Predicted determinants of minibinder recognition of a DUF2241 protein

The target is a bacterial DUF2241 domain-containing protein, possibly represented here by a single domain. Its site comprises helical residues I5, L8, L130 and much of the stretch from V85 to S97, together with a terminal loop running from E133 to F136.

Target sequence: MMAGIKDLNELLNSMQPELVDEAFVFCSVAGRLEQYLQLEPIATFKEPEGITLVLTKDKADEAGLNYEGVFRQITLTVHSSLQAVGLIAAVSTKLASKGISANVIAAYYHDHIFVSLEQAEQALLALKKLSNESIF

Starting 85-residue minibinder: QKELSDEELKEFAKELLKEHKEEFKEELKNLPPGAIGKVIKLGKDIYASPILFEINGKPTVSFVFAIGDNLYLIPGVMTKEEFLQ

All structures and binding effects described here are computed and have not been tested experimentally. Substitutions are made in the binder, and each round is compared with the reference, the best design up to that point.

1. D69S+L71A alters loop residue D69, which forms a backbone hydrogen bond with target K94 and a salt bridge with K98, and strand residue L71, which lies against target A90, K94, L130 and I135 and pairs its backbone with F136. I read this as a predicted loss for binding. No reliable pose emerges; losing the charge, the nonpolar bulk or both could be responsible.

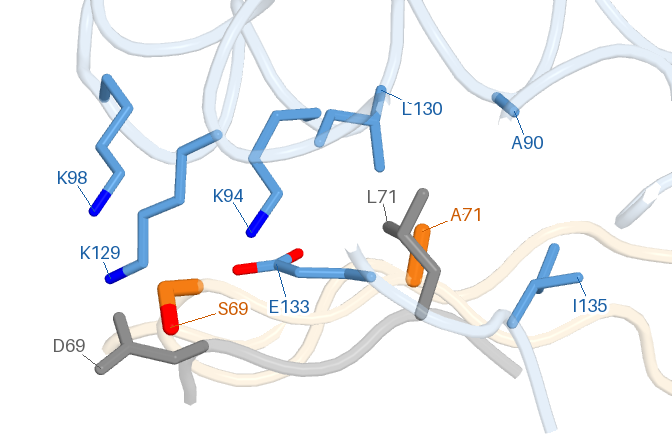
D69S+L71A near target K94, K98, L130 and I135, with old side chains gray, new ones orange and target residues blue. Each close-up shows one of several predicted models, with close polar atoms joined by dashes; the text goes by what most predictions agree on, which may be fewer bonds.

2. F65N+Y72V replaces two strand aromatics: F65 grazes target T93, and Y72 rests on target F136. The pair is notable for impairing predicted binding. The pose becomes uncertain, perhaps because the smaller residues cover F136 poorly or weaken the binder's fold.

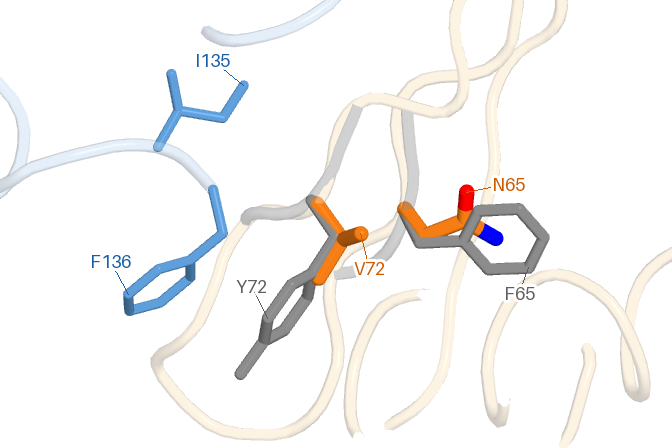
F65N+Y72V beside target I135 and F136.

3. N56Q+Y72P changes a loop residue without steady target contact and again removes the ring against target F136. The upshot is that predicted binding deteriorates. The binder cannot be placed confidently, and proline, lacking an amide hydrogen, may disturb the strand that pairs with F136.

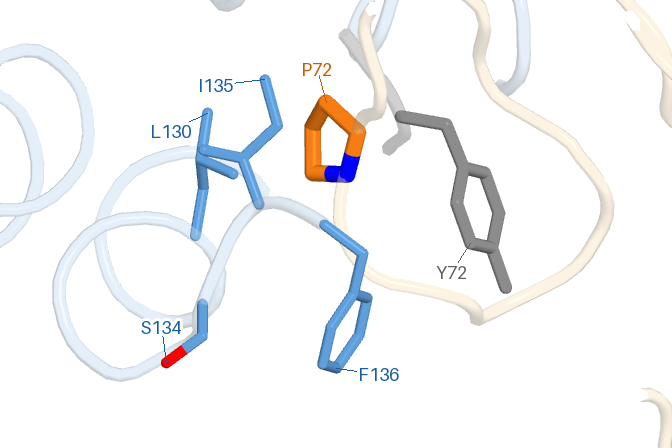
Y72P near target S134, I135 and F136.

4. D6K+K10L affects the first helix, where D6 touches target F136 and K10 only brushes it. If made, these substitutions would probably leave binding about the same. K6 still meets F136 and L10 makes no lasting contact, suggesting that neither original charge is essential.

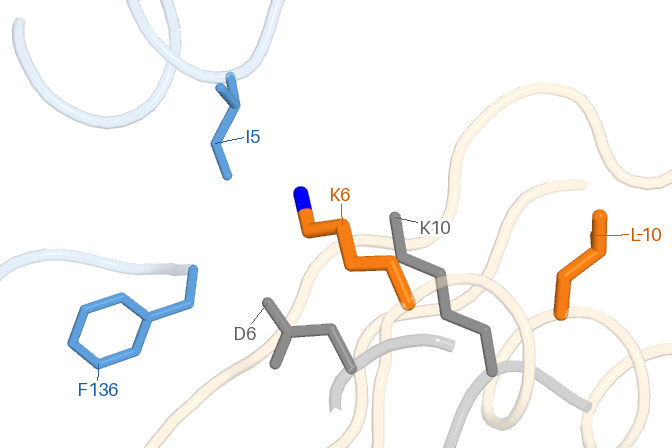
D6K+K10L with target I5 and F136.

5. K10R keeps the positive charge on a helix residue that scarcely reaches target F136. In my reading, the prediction is a loss for binding. The pose is unreliable, which so marginal a contact does not explain, especially as leucine was tolerated in the previous round.

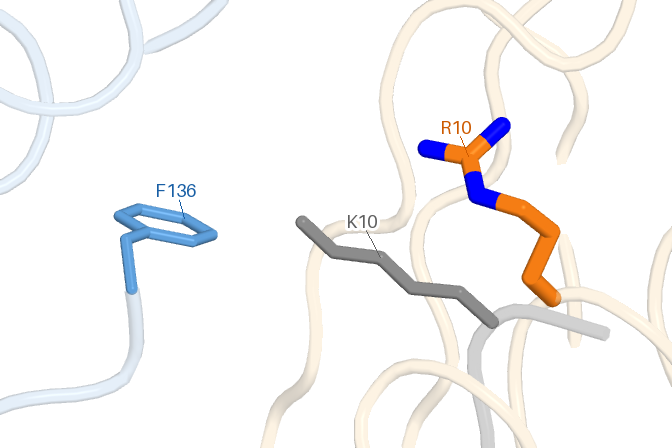
K10R beside target F136.

6. I36L+V39Y changes two loop residues on the target helix: I36 covers V85, I88 and A89, while V39 covers S92, T93 and A96. This pair merits attention because it severely impairs predicted binding. No dependable pose results. Compact, beta-branched residues may fit this surface best, although the two effects cannot be separated.

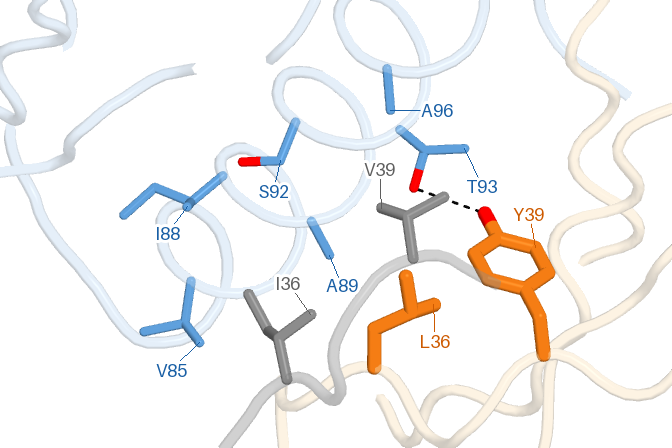
I36L+V39Y against target V85, A89, S92 and A96.

7. F53Y adds a hydroxyl to a strand residue lying on target M2 and V85. The result is that predicted binding improves. Y53 keeps both contacts and hydrogen-bonds to the backbone of target G86, while binder D6 leaves target F136. The added bond plausibly explains the gain, and this variant becomes the reference.

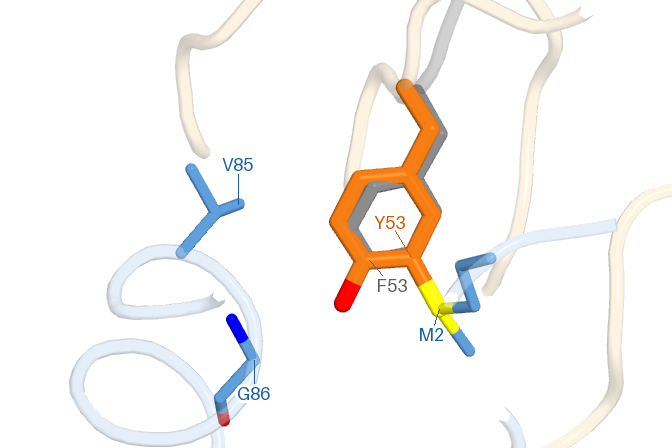
F53Y with target M2, V85 and G86.

8. S49M lengthens a strand residue that, in the new reference, lightly touches target A89 and T93. Were it made, binding would probably be badly compromised. The model finds no convincing placement, suggesting too little room for methionine against the helix.

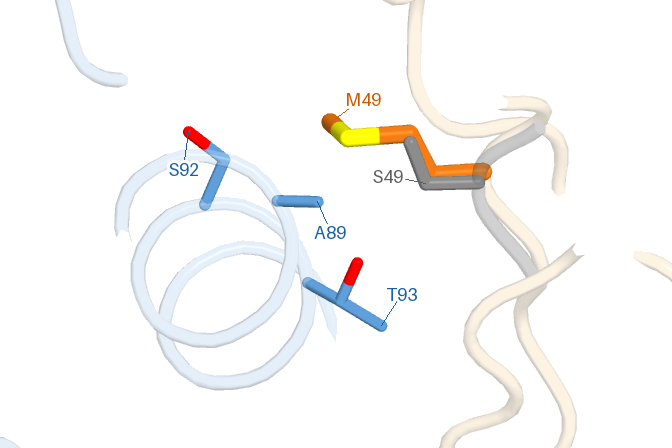
S49M facing target A89, S92 and T93.

9. I36V+S49N trims the loop residue on target V85, I88 and A89 and modestly enlarges the serine near target A89 and T93. I take this as a predicted gain for binding. V36 retains its contacts, N49 settles on A89, and binder L73 now reaches target I135. The binder may sit more snugly, though neither substitution can be credited alone. Both enter the reference.

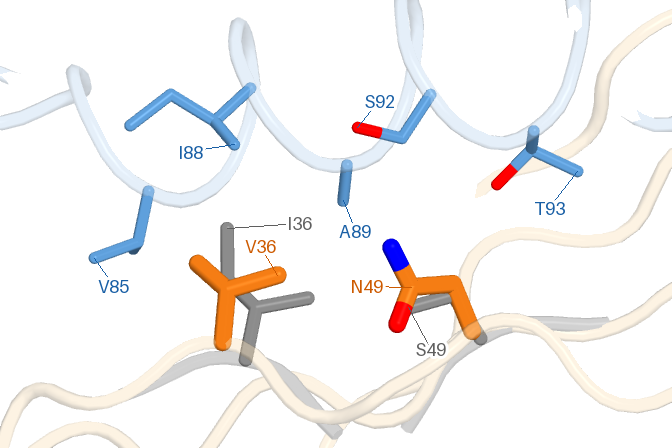
I36V+S49N along target V85, I88, A89 and T93.

10. K2V+N49Y changes a loop residue with no persistent target contact and the asparagine on target A89. The combination is of interest because it greatly impairs predicted binding. The pose is poorly defined. Crowding at binder position 49 is the likelier cause, given the methionine result.

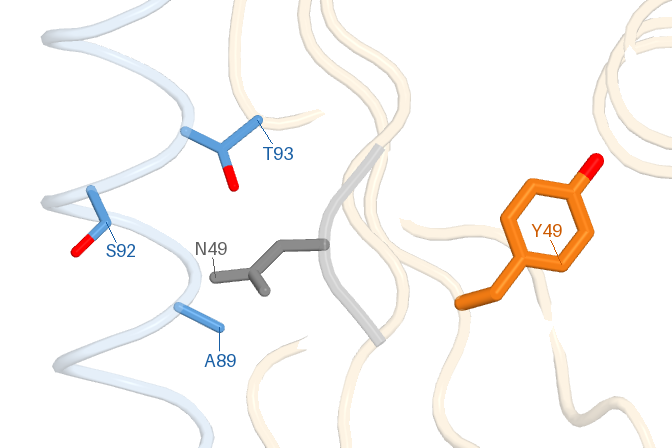
N49Y near target A89, S92 and T93.

11. L73A+P75E shortens strand residue L73, which contacts target I5 and I135 and pairs its backbone with F136, and replaces a loop proline lacking steady contact. On balance, predicted binding holds steady. A73 keeps the pairing but trades its side-chain partners for target M2, and binder L71 loses target L130. E75 contacts M2 and hydrogen-bonds to its backbone, possibly offsetting these losses.

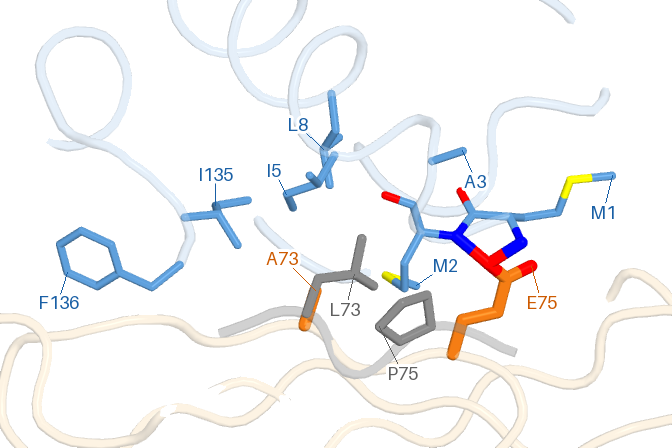
L73A+P75E among target M2, I5, I135 and F136.

12. V39S+I51V shrinks the loop residue on target S92, T93 and A96 and the strand residue on target V85 and A89. With these substitutions, binding would probably be greatly compromised. S39 only skims its partners and V51 loses A89. Binder N49, L71 and L73 also lose target A89, T93 and I135, respectively, which suggests a general loosening.

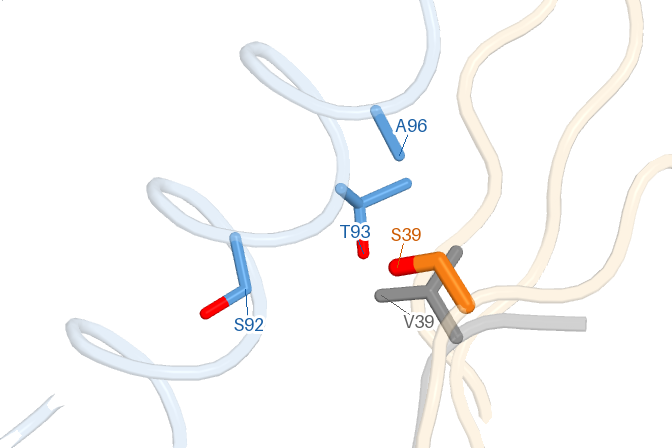
V39S over target S92, T93 and A96.

13. N49Q+F65N extends the amide resting on target A89 and replaces the ring that grazes target T93. As I interpret it, this is a predicted loss for binding. Q49 keeps A89 and adds hydrogen bonds to target S92 and T93, while N65 remains marginal. The contacts do not explain the decline; F65, also removed in round 2, may support the fold.

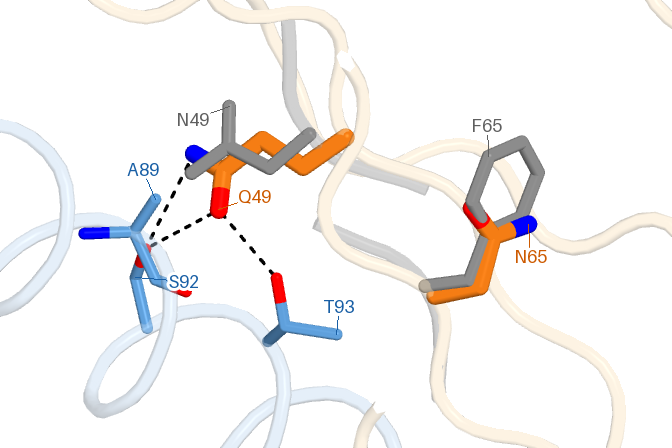
N49Q+F65N with target A89, S92 and T93.

14. I51A cuts back the strand residue covering target V85 and A89. It is instructive because it impairs predicted binding. A51 hardly reaches V85 and loses A89, although binder I55 gains target M1. Together with round 12, this suggests that the patch needs isoleucine's nonpolar bulk.

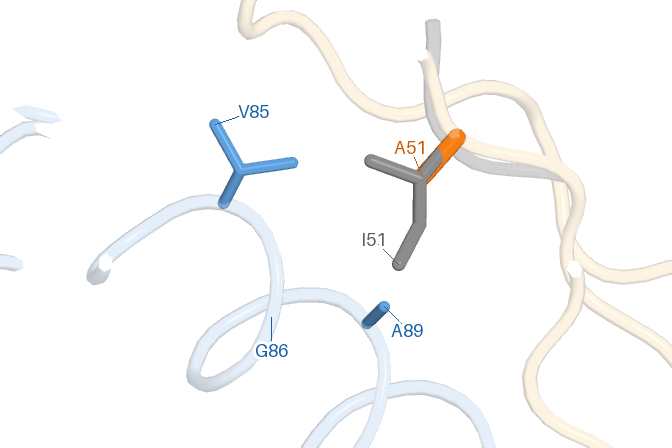
I51A opposite target V85, G86 and A89.

15. Y47F+G76A removes the hydroxyl from a strand residue on target A96 and S97 and adds a methyl to a loop residue just touching target M2. The finding is that predicted binding holds steady. F47 keeps both partners and A76 has no stable contact, so the hydroxyl appears dispensable.

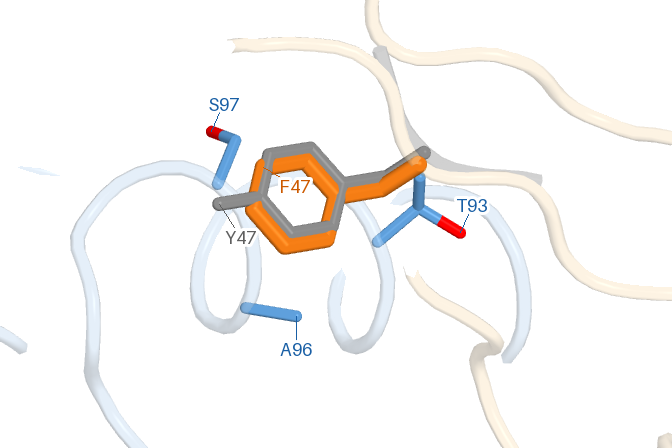
Y47F near target T93, A96 and S97.

16. L73A, now alone, truncates the leucine on target I5 and I135, whose backbone pairs with F136. If it were made, binding would probably be compromised. Only the backbone pairing survives. The nonpolar contacts therefore seem to matter, and P75E likely compensated for them in round 11.

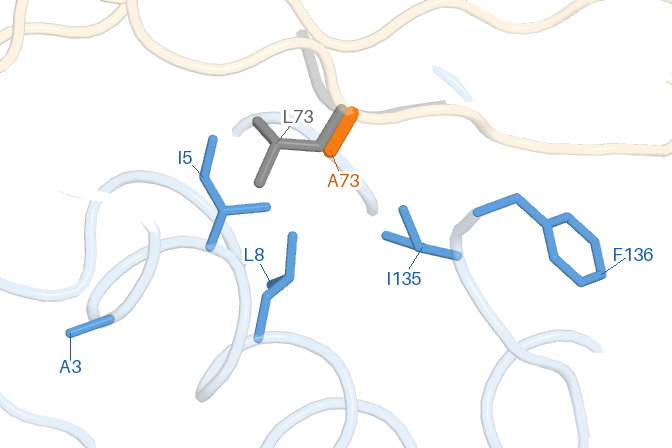
L73A with target I5, L8, I135 and F136.

17. V64I+L71A alters two strand residues: V64 contacts target A89, T93 and I135, while L71 spans target A90, T93, K94, L130 and I135 and pairs with F136. I regard this as a large predicted loss for binding. No trustworthy pose remains. The recurrence of L71A from round 1 implicates an emptied hydrophobic pocket, though I64 may also crowd the helix.

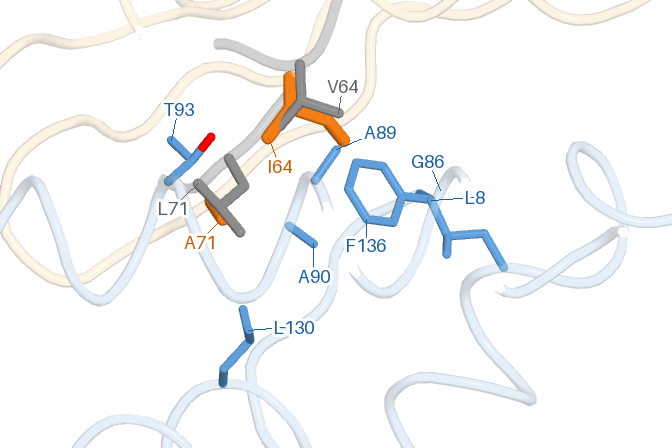
V64I+L71A among target A89, A90, T93 and L130.

18. G34S+I74V changes a loop glycine that brushes target V85 and a strand residue without steady target contact. The pair deserves note because it improves predicted binding. S34 still only brushes V85 and V74 makes no regular contact, so the contacts leave the gain unexplained. Both substitutions are carried forward.

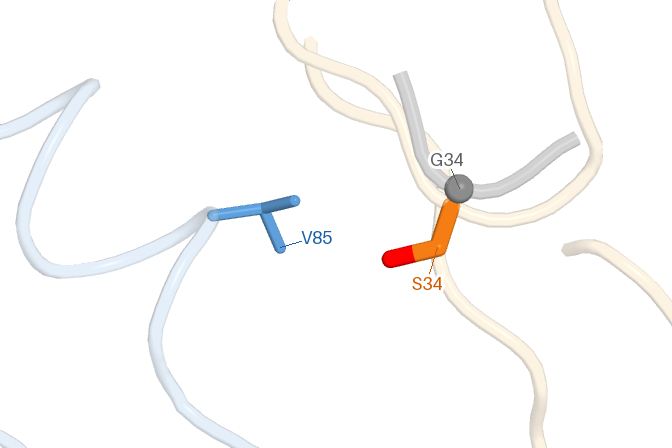
G34S beside target V85.

The best design combines G34S+I36V+S49N+F53Y+I74V. It is predicted to bind far better than the starting design, with a confidently modelled interface.

Final sequence: QKELSDEELKEFAKELLKEHKEEFKEELKNLPPSAVGKVIKLGKDIYANPILYEINGKPTVSFVFAIGDNLYLVPGVMTKEEFLQ

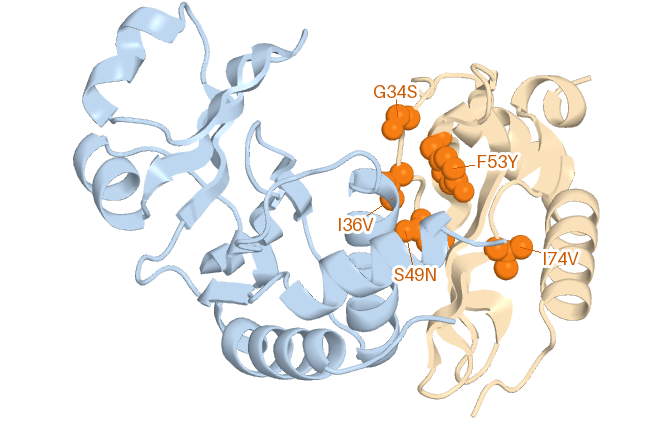
The final complex, with the target pale blue, the binder pale orange and side chains that differ from the start as orange spheres.

The predictions favor a binder that covers the target helix closely while pairing a strand with target F136. On that strand they favor leucines at binder positions 71 and 73, the first against target A90, L130 and I135 and the second against target I5 and I135, with an aromatic residue at 72 on F136. Along the helix they favor valines at binder positions 36, 39 and 64, isoleucine at 51, a small polar residue such as asparagine at 49, and either tyrosine or phenylalanine at 47. Tyrosine is preferred at 53, although its hydrogen bond to target G86 is not evident in the final model.

The predictions argue against long or bulky residues at binder position 49 and against shrinking 51, or 73 without compensation. Less certainly, because these were tested only in pairs, they disfavor replacing binder V39, F65, L71 or Y72. Close nonpolar fit appears a better guide here than added hydrogen bonds alone.